The target, a plasmid stabilization protein from Hymenobacter: MAKITFTLGARDDLHQLHEYLTQTSPAYAERLLDKIISRVDALHQFPQMGWTLPEAPGDQLLRELLEGSYRIIYEVLPNDRILILKIHHTSRPLPDLSQL

The starting design, a 93-residue minibinder: MSKEEIERMKAEEVKEIMNDLMFELLDVKFEGKYKEDALEEFEKKFEELLEKIRNRAKELGASKAILEHALRDMREGYEAMKEALEEIKRAMQ

The target's site centres on hydrophobic Phe46, Met49, Trp51, Leu65 and Leu66, bordered by polar Gln45, Gln48 and Thr52 and charged Arg39, Arg63, Glu64 and Arg71. The binder meets it with helices 1 and 3. All structures and outcomes here are computed, and no binding has been measured. Each round mutates the best binder so far, called the reference.

What happens to binding on changing glutamate 76 to alanine, removing a helix 3 side chain that touches target Gln48 and forms a salt bridge with Arg63?

Predicted binding weakens, so the starting design stays the reference. Alanine only grazes Gln48, and binder Phe30 loses target Phe46. The missing charge pair is the likely cause.

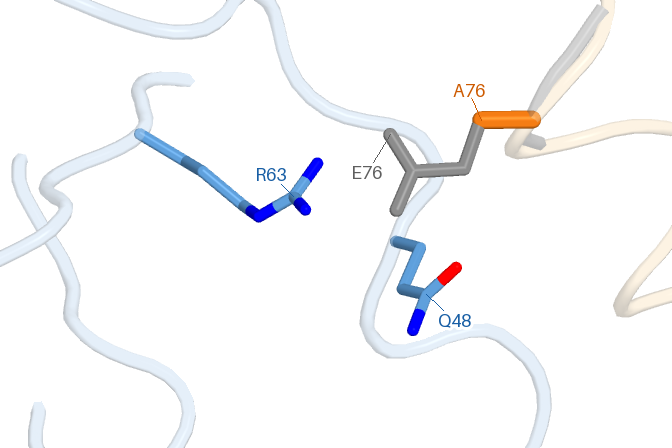
Glutamate 76 to alanine, with the old side chain gray, the new one orange, and target Gln48 and Arg63 blue. Throughout, dashed lines are the polar contacts of just the one model drawn; a bond that most other predictions lack is treated as absent in the text.

Asparagine 19, on helix 1, rests against target Leu66 and hydrogen-bonds to its backbone. Does asparagine 19 to histidine make a poorer binder?

Yes, a far poorer one in the prediction, and it is dropped. No reliable binding arrangement emerges. The ring may fit badly where a small amide reaches the target's backbone.

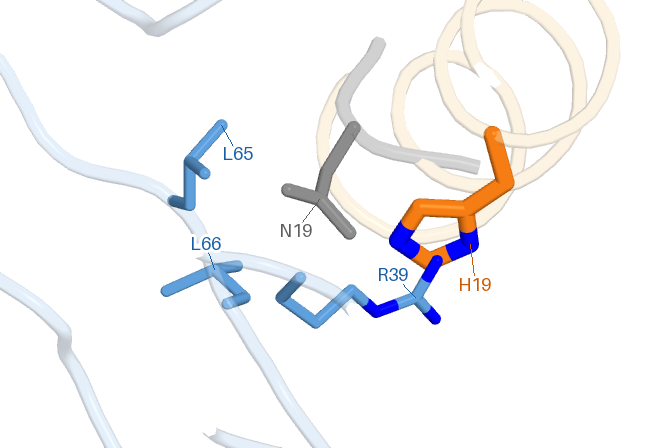
Asparagine 19 to histidine, overlaid on the earlier pose beside target Arg39, Leu65 and Leu66.

Is valine 14 to tyrosine, where helix 1 leans on target Trp51, predicted to improve on the reference?

No, it is a large step backward and is discarded. The binder's placement becomes uncertain, perhaps because the space beside Trp51 cannot take an aromatic ring.

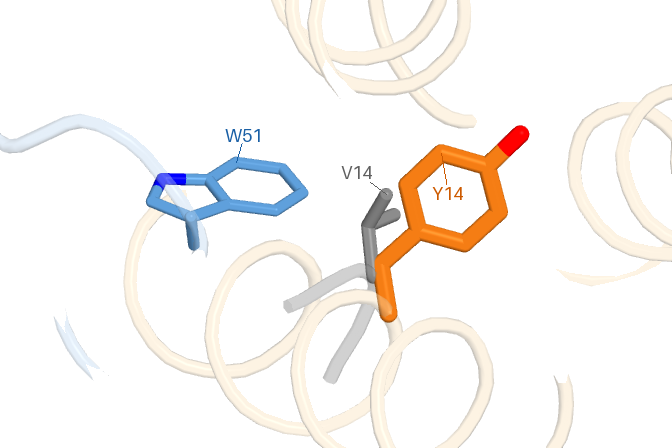
Valine 14 to tyrosine beside target Trp51.

Isoleucine 66, on helix 3, only brushes target Trp51. With isoleucine 66 to leucine, does the design bind less or more avidly?

About equally, by prediction, so the reference stands. Leucine settles against Trp51 and binder Leu26 reaches target Met49, while binder Phe30 loses target Phe46. These shifts may offset one another.

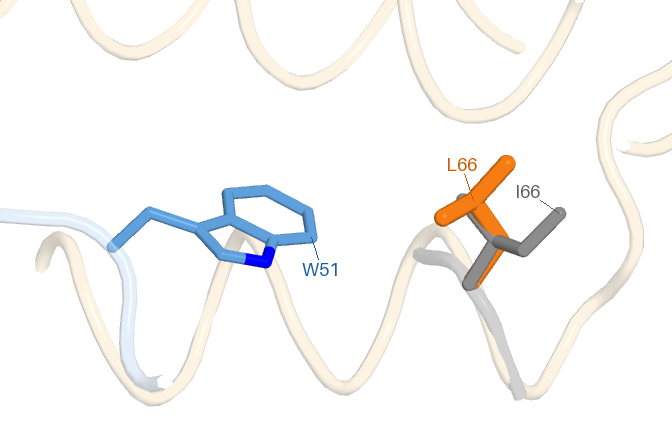
Isoleucine 66 to leucine beside target Trp51.

What follows from combining valine 14 to tryptophan, at the contact with target Trp51, and methionine 81 to lysine, where helix 3 touches target Phe46?

Computed binding becomes much weaker, with no dependable pose, and neither is kept. Crowding at 14 or a charge beside hydrophobic surface at 81 could each contribute.

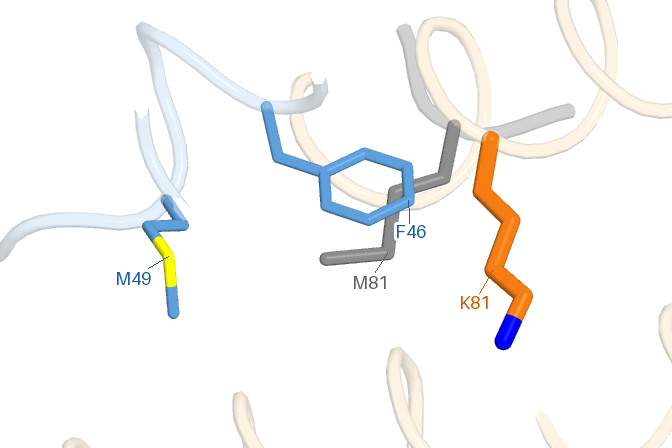
Methionine 81 to lysine near target Phe46 and Met49.

Methionine 22 on helix 1 touches target Met49, while aspartate 73 on helix 3 hydrogen-bonds to the side chain and backbone of target Thr52. Do methionine 22 to aspartate and aspartate 73 to valine give a poorer binder?

Yes, the pair is predicted to be far poorer and is set aside. No convincing complex forms in the model. Burying a charge and removing hydrogen bonds are both plausible costs, which this round cannot separate.

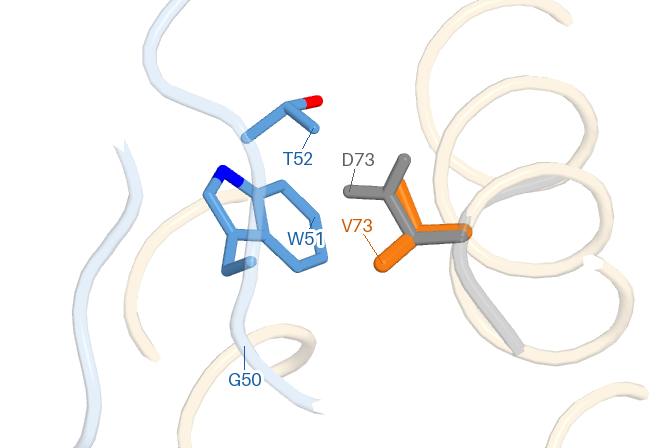
Aspartate 73 to valine, overlaid on the earlier pose beside target Gly50, Trp51 and Thr52.

Are methionine 9 to arginine on helix 1 and lysine 64 to glutamate on helix 3, both at binder positions without steady target contact, an improvement?

Yes, a predicted improvement, and both enter the reference. Neither new residue holds the target steadily, although binder Leu26 gains target Met49. The contacts do not clearly explain the gain, and neither mutation can be credited alone.

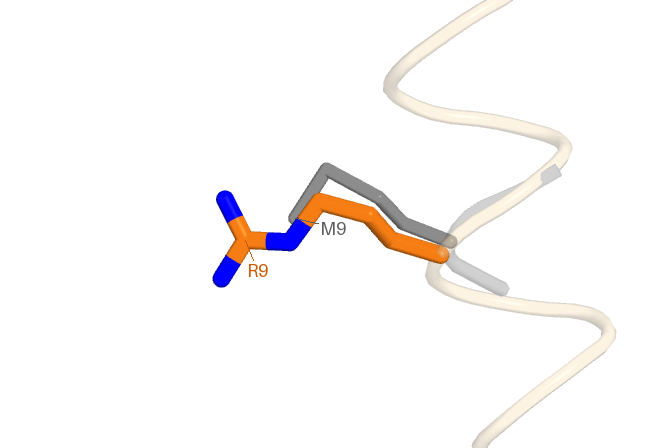
Methionine 9 to arginine, with no target residue close enough to draw.

Lysine 15 on helix 1 lies against target Trp51, Glu64 and Leu66, pairing with Glu64's charge but sitting near positive Arg71. Methionine 81 now touches target Phe46 and Met49. Do lysine 15 to leucine and methionine 81 to valine make binding less or more avid?

Far less avid in the prediction, so both are dropped. The pose is unresolved. Valine may be too short to cover its patch, or leucine may suit position 15 poorly.

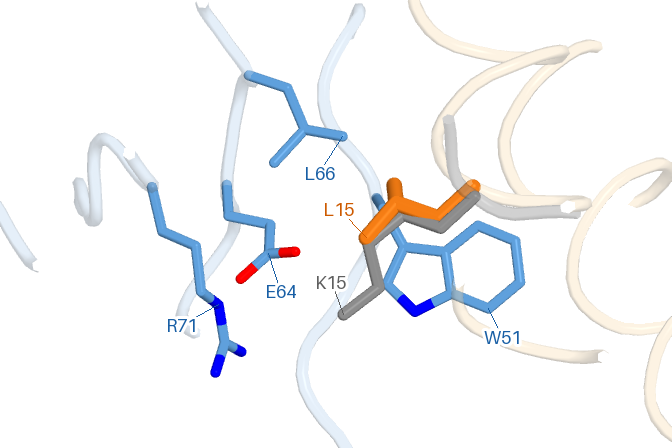
Lysine 15 to leucine among target Trp51, Glu64, Leu66 and Arg71.

What consequence does glutamate 76 to tyrosine have, replacing the partner of target Gln48 and Arg63?

Modelled binding becomes weaker, and glutamate stays. Tyrosine keeps contact with Gln48 but loses the salt bridge, and binder Met22 loses target Met49. As with alanine, the missing negative charge seems to matter.

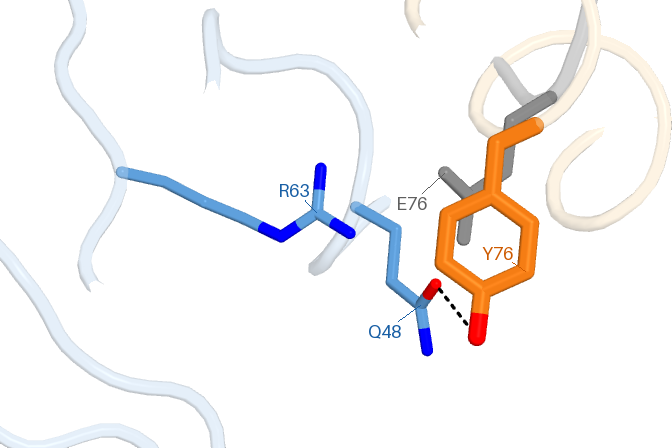
Glutamate 76 to tyrosine beside target Gln48 and Arg63.

Is the binder poorer with isoleucine 66 to alanine, at the fringe of target Trp51, plus glutamate 76 to alanine, opposite target Gln48 and Arg63?

Yes, far poorer as computed, with no trustworthy pose, and the reference holds. Alanine 76 alone costs less in the starting design, hinting that hydrophobic bulk at 66 also matters, possibly for the binder's own fold.

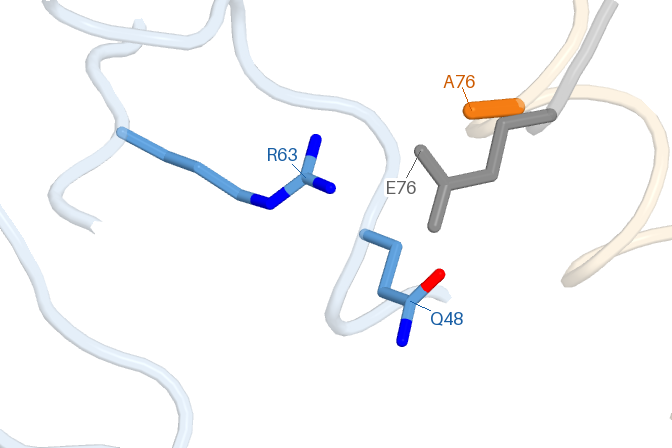
Glutamate 76 to alanine beside target Gln48 and Arg63.

On helix 1, asparagine 19 bonds to target Leu66 and phenylalanine 30 touches target Gln45. Would asparagine 19 to tryptophan with phenylalanine 30 to leucine be an improvement?

No, the prediction is a long step backward, and neither is retained. The binder finds no assured position. Given the histidine result, bulk at 19 is the likelier culprit, though it is not isolated here.

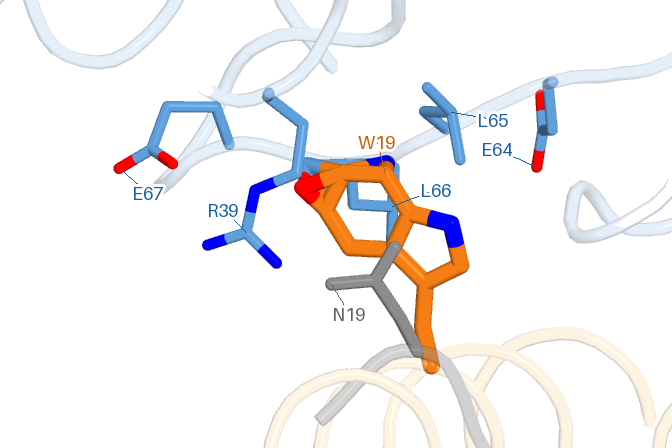
Asparagine 19 to tryptophan near target Arg39, Leu65 and Leu66.

Does methionine 18 to histidine, at another helix 1 contact with target Trp51, make the design bind less or more avidly?

More avidly, by prediction, and this becomes the reference. Histidine still lies against Trp51, and binder Ile66 now joins it, while binder Lys15 loses its packing against target Glu64 and Leu66 but keeps its salt bridge. A compact, flat ring may let the helices close more neatly around the tryptophan.

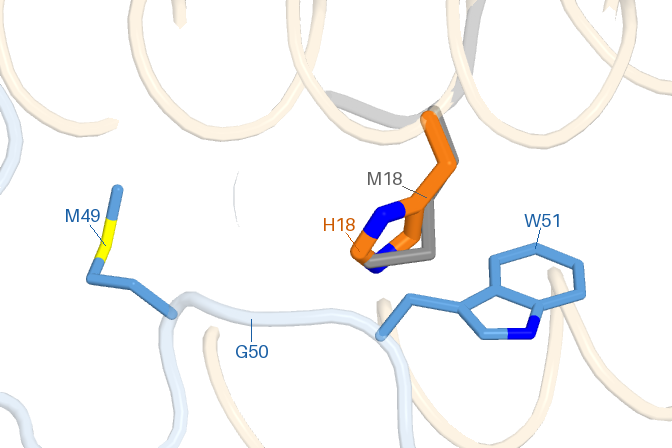
Methionine 18 to histidine beside target Met49, Gly50 and Trp51.

What does asparagine 19 to arginine do to binding, given the amide's hydrogen bond to the backbone of target Leu66?

Predicted binding becomes much weaker, and asparagine stays. Arginine keeps that bond but presses against target Arg39, where like charges probably repel. Binder Glu16, Phe23 and Lys29 lose target Leu66, Leu65 and Phe46 respectively, although binder Met22 gains Phe46. Every replacement tried at 19 is larger than asparagine, so size may be the shared problem.

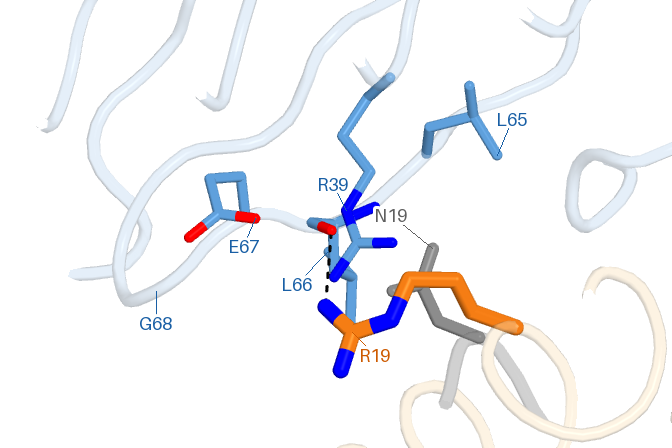
Asparagine 19 to arginine near target Arg39, Leu65 and Leu66.

Does lysine 29 to tyrosine, where helix 1 meets target Phe46, give a poorer binder than the reference?

No, it is predicted to bind better and is carried forward. Tyrosine keeps the Phe46 contact and adds a hydrogen bond to target Gln45. An aromatic ring tipped with a hydroxyl plausibly suits this boundary between hydrophobic and polar surface.

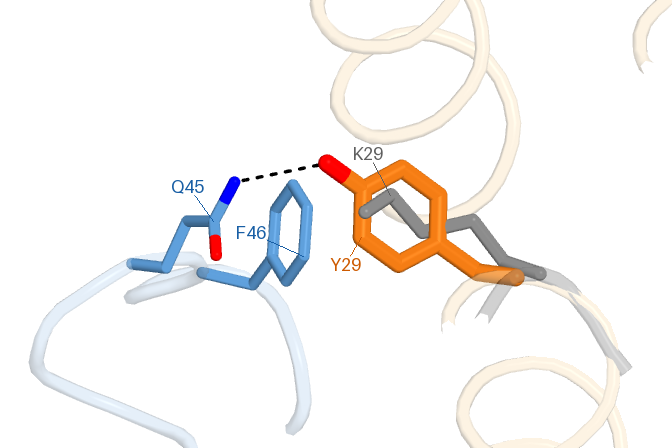
Lysine 29 to tyrosine beside target Gln45 and Phe46.

Phenylalanine 30 now only skims target Gln45. Is phenylalanine 30 to leucine, by itself, expected to be an improvement?

No, it comes out roughly equal and is not adopted. Leucine makes no lasting target contact, suggesting that this position contributes little here and strengthening the suspicion of tryptophan 19 in the earlier pair.

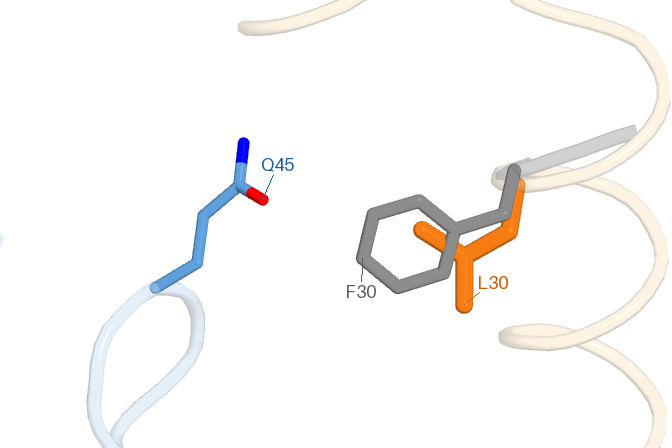
Phenylalanine 30 to leucine near target Gln45.

With lysine 15 to isoleucine, replacing a residue that touches target Trp51 and pairs with target Glu64, is binding less or more avid?

About equally avid in the model, so lysine remains. Isoleucine keeps the Trp51 contact without the salt bridge, which therefore seems dispensable in this reference.

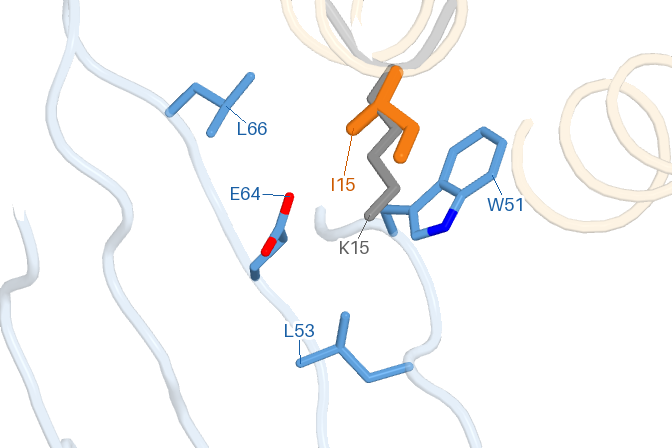
Lysine 15 to isoleucine among target Trp51, Leu53, Glu64 and Leu66.

What is the effect of methionine 81 to lysine alone, at the contact with target Phe46 and Met49?

Computed binding weakens, and methionine is retained. Lysine touches Phe46 and hydrogen-bonds to the backbone of target Gln45, but leaves Met49. Binder Tyr29 loses both Gln45 and Phe46, and binder Glu76 loses target Gln48. New contacts from binder Met22, Leu26 and Phe30 apparently cannot make up for disturbing this patch.

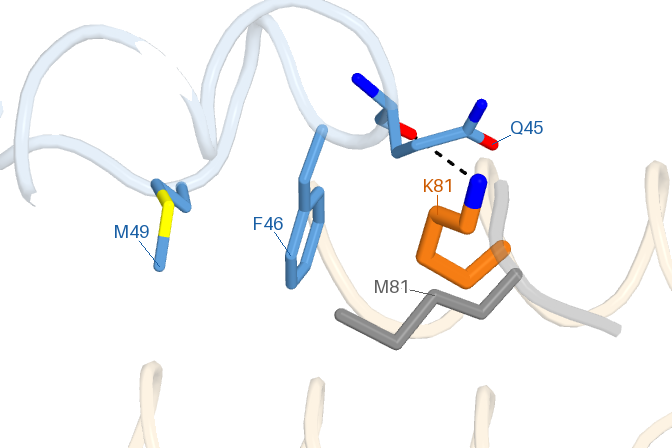
Methionine 81 to lysine beside target Gln45, Phe46 and Met49.

The best design overall carries methionine 9 to arginine, methionine 18 to histidine, lysine 29 to tyrosine and lysine 64 to glutamate. It is predicted to bind far better than the start, with a confidently modelled interface.

Its sequence: MSKEEIERRKAEEVKEIHNDLMFELLDVYFEGKYKEDALEEFEKKFEELLEKIRNRAKELGASEAILEHALRDMREGYEAMKEALEEIKRAMQ

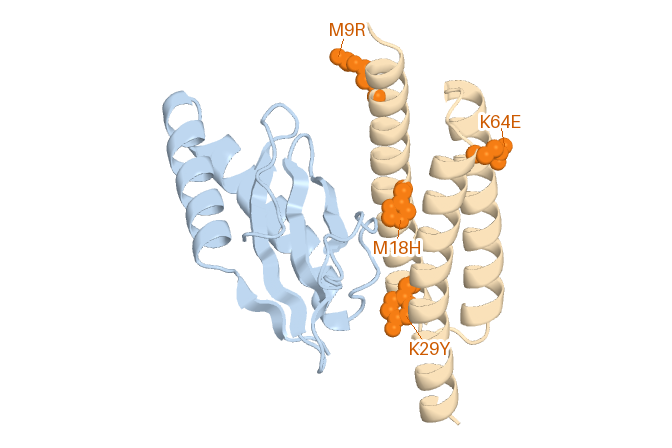
The final complex, with the target pale blue, the binder pale orange and side chains that differ from the start as orange spheres.

What, then, does this target want from a binder?

The predictions favor enclosing target Trp51 with compact Val14 and Ala70, the rings of His18 and His69, and isoleucine or leucine at 66. Around target Phe46 and Met49, they favor hydrophobic Met22, Phe23, Leu26 and Met81, with Tyr29 also bonding to target Gln45. The preferred polar anchors are a small amide at 19 for the backbone of target Leu66 and a negative charge at 76 for target Arg63. Binder His69 and Asp73 hold target Thr52, though neither is tested alone. Position 15 tolerates isoleucine, and 30 tolerates leucine.

The predictions argue against large aromatics at 14, bulky or positive residues at 19, losing the acid at 76, and lysine at 81.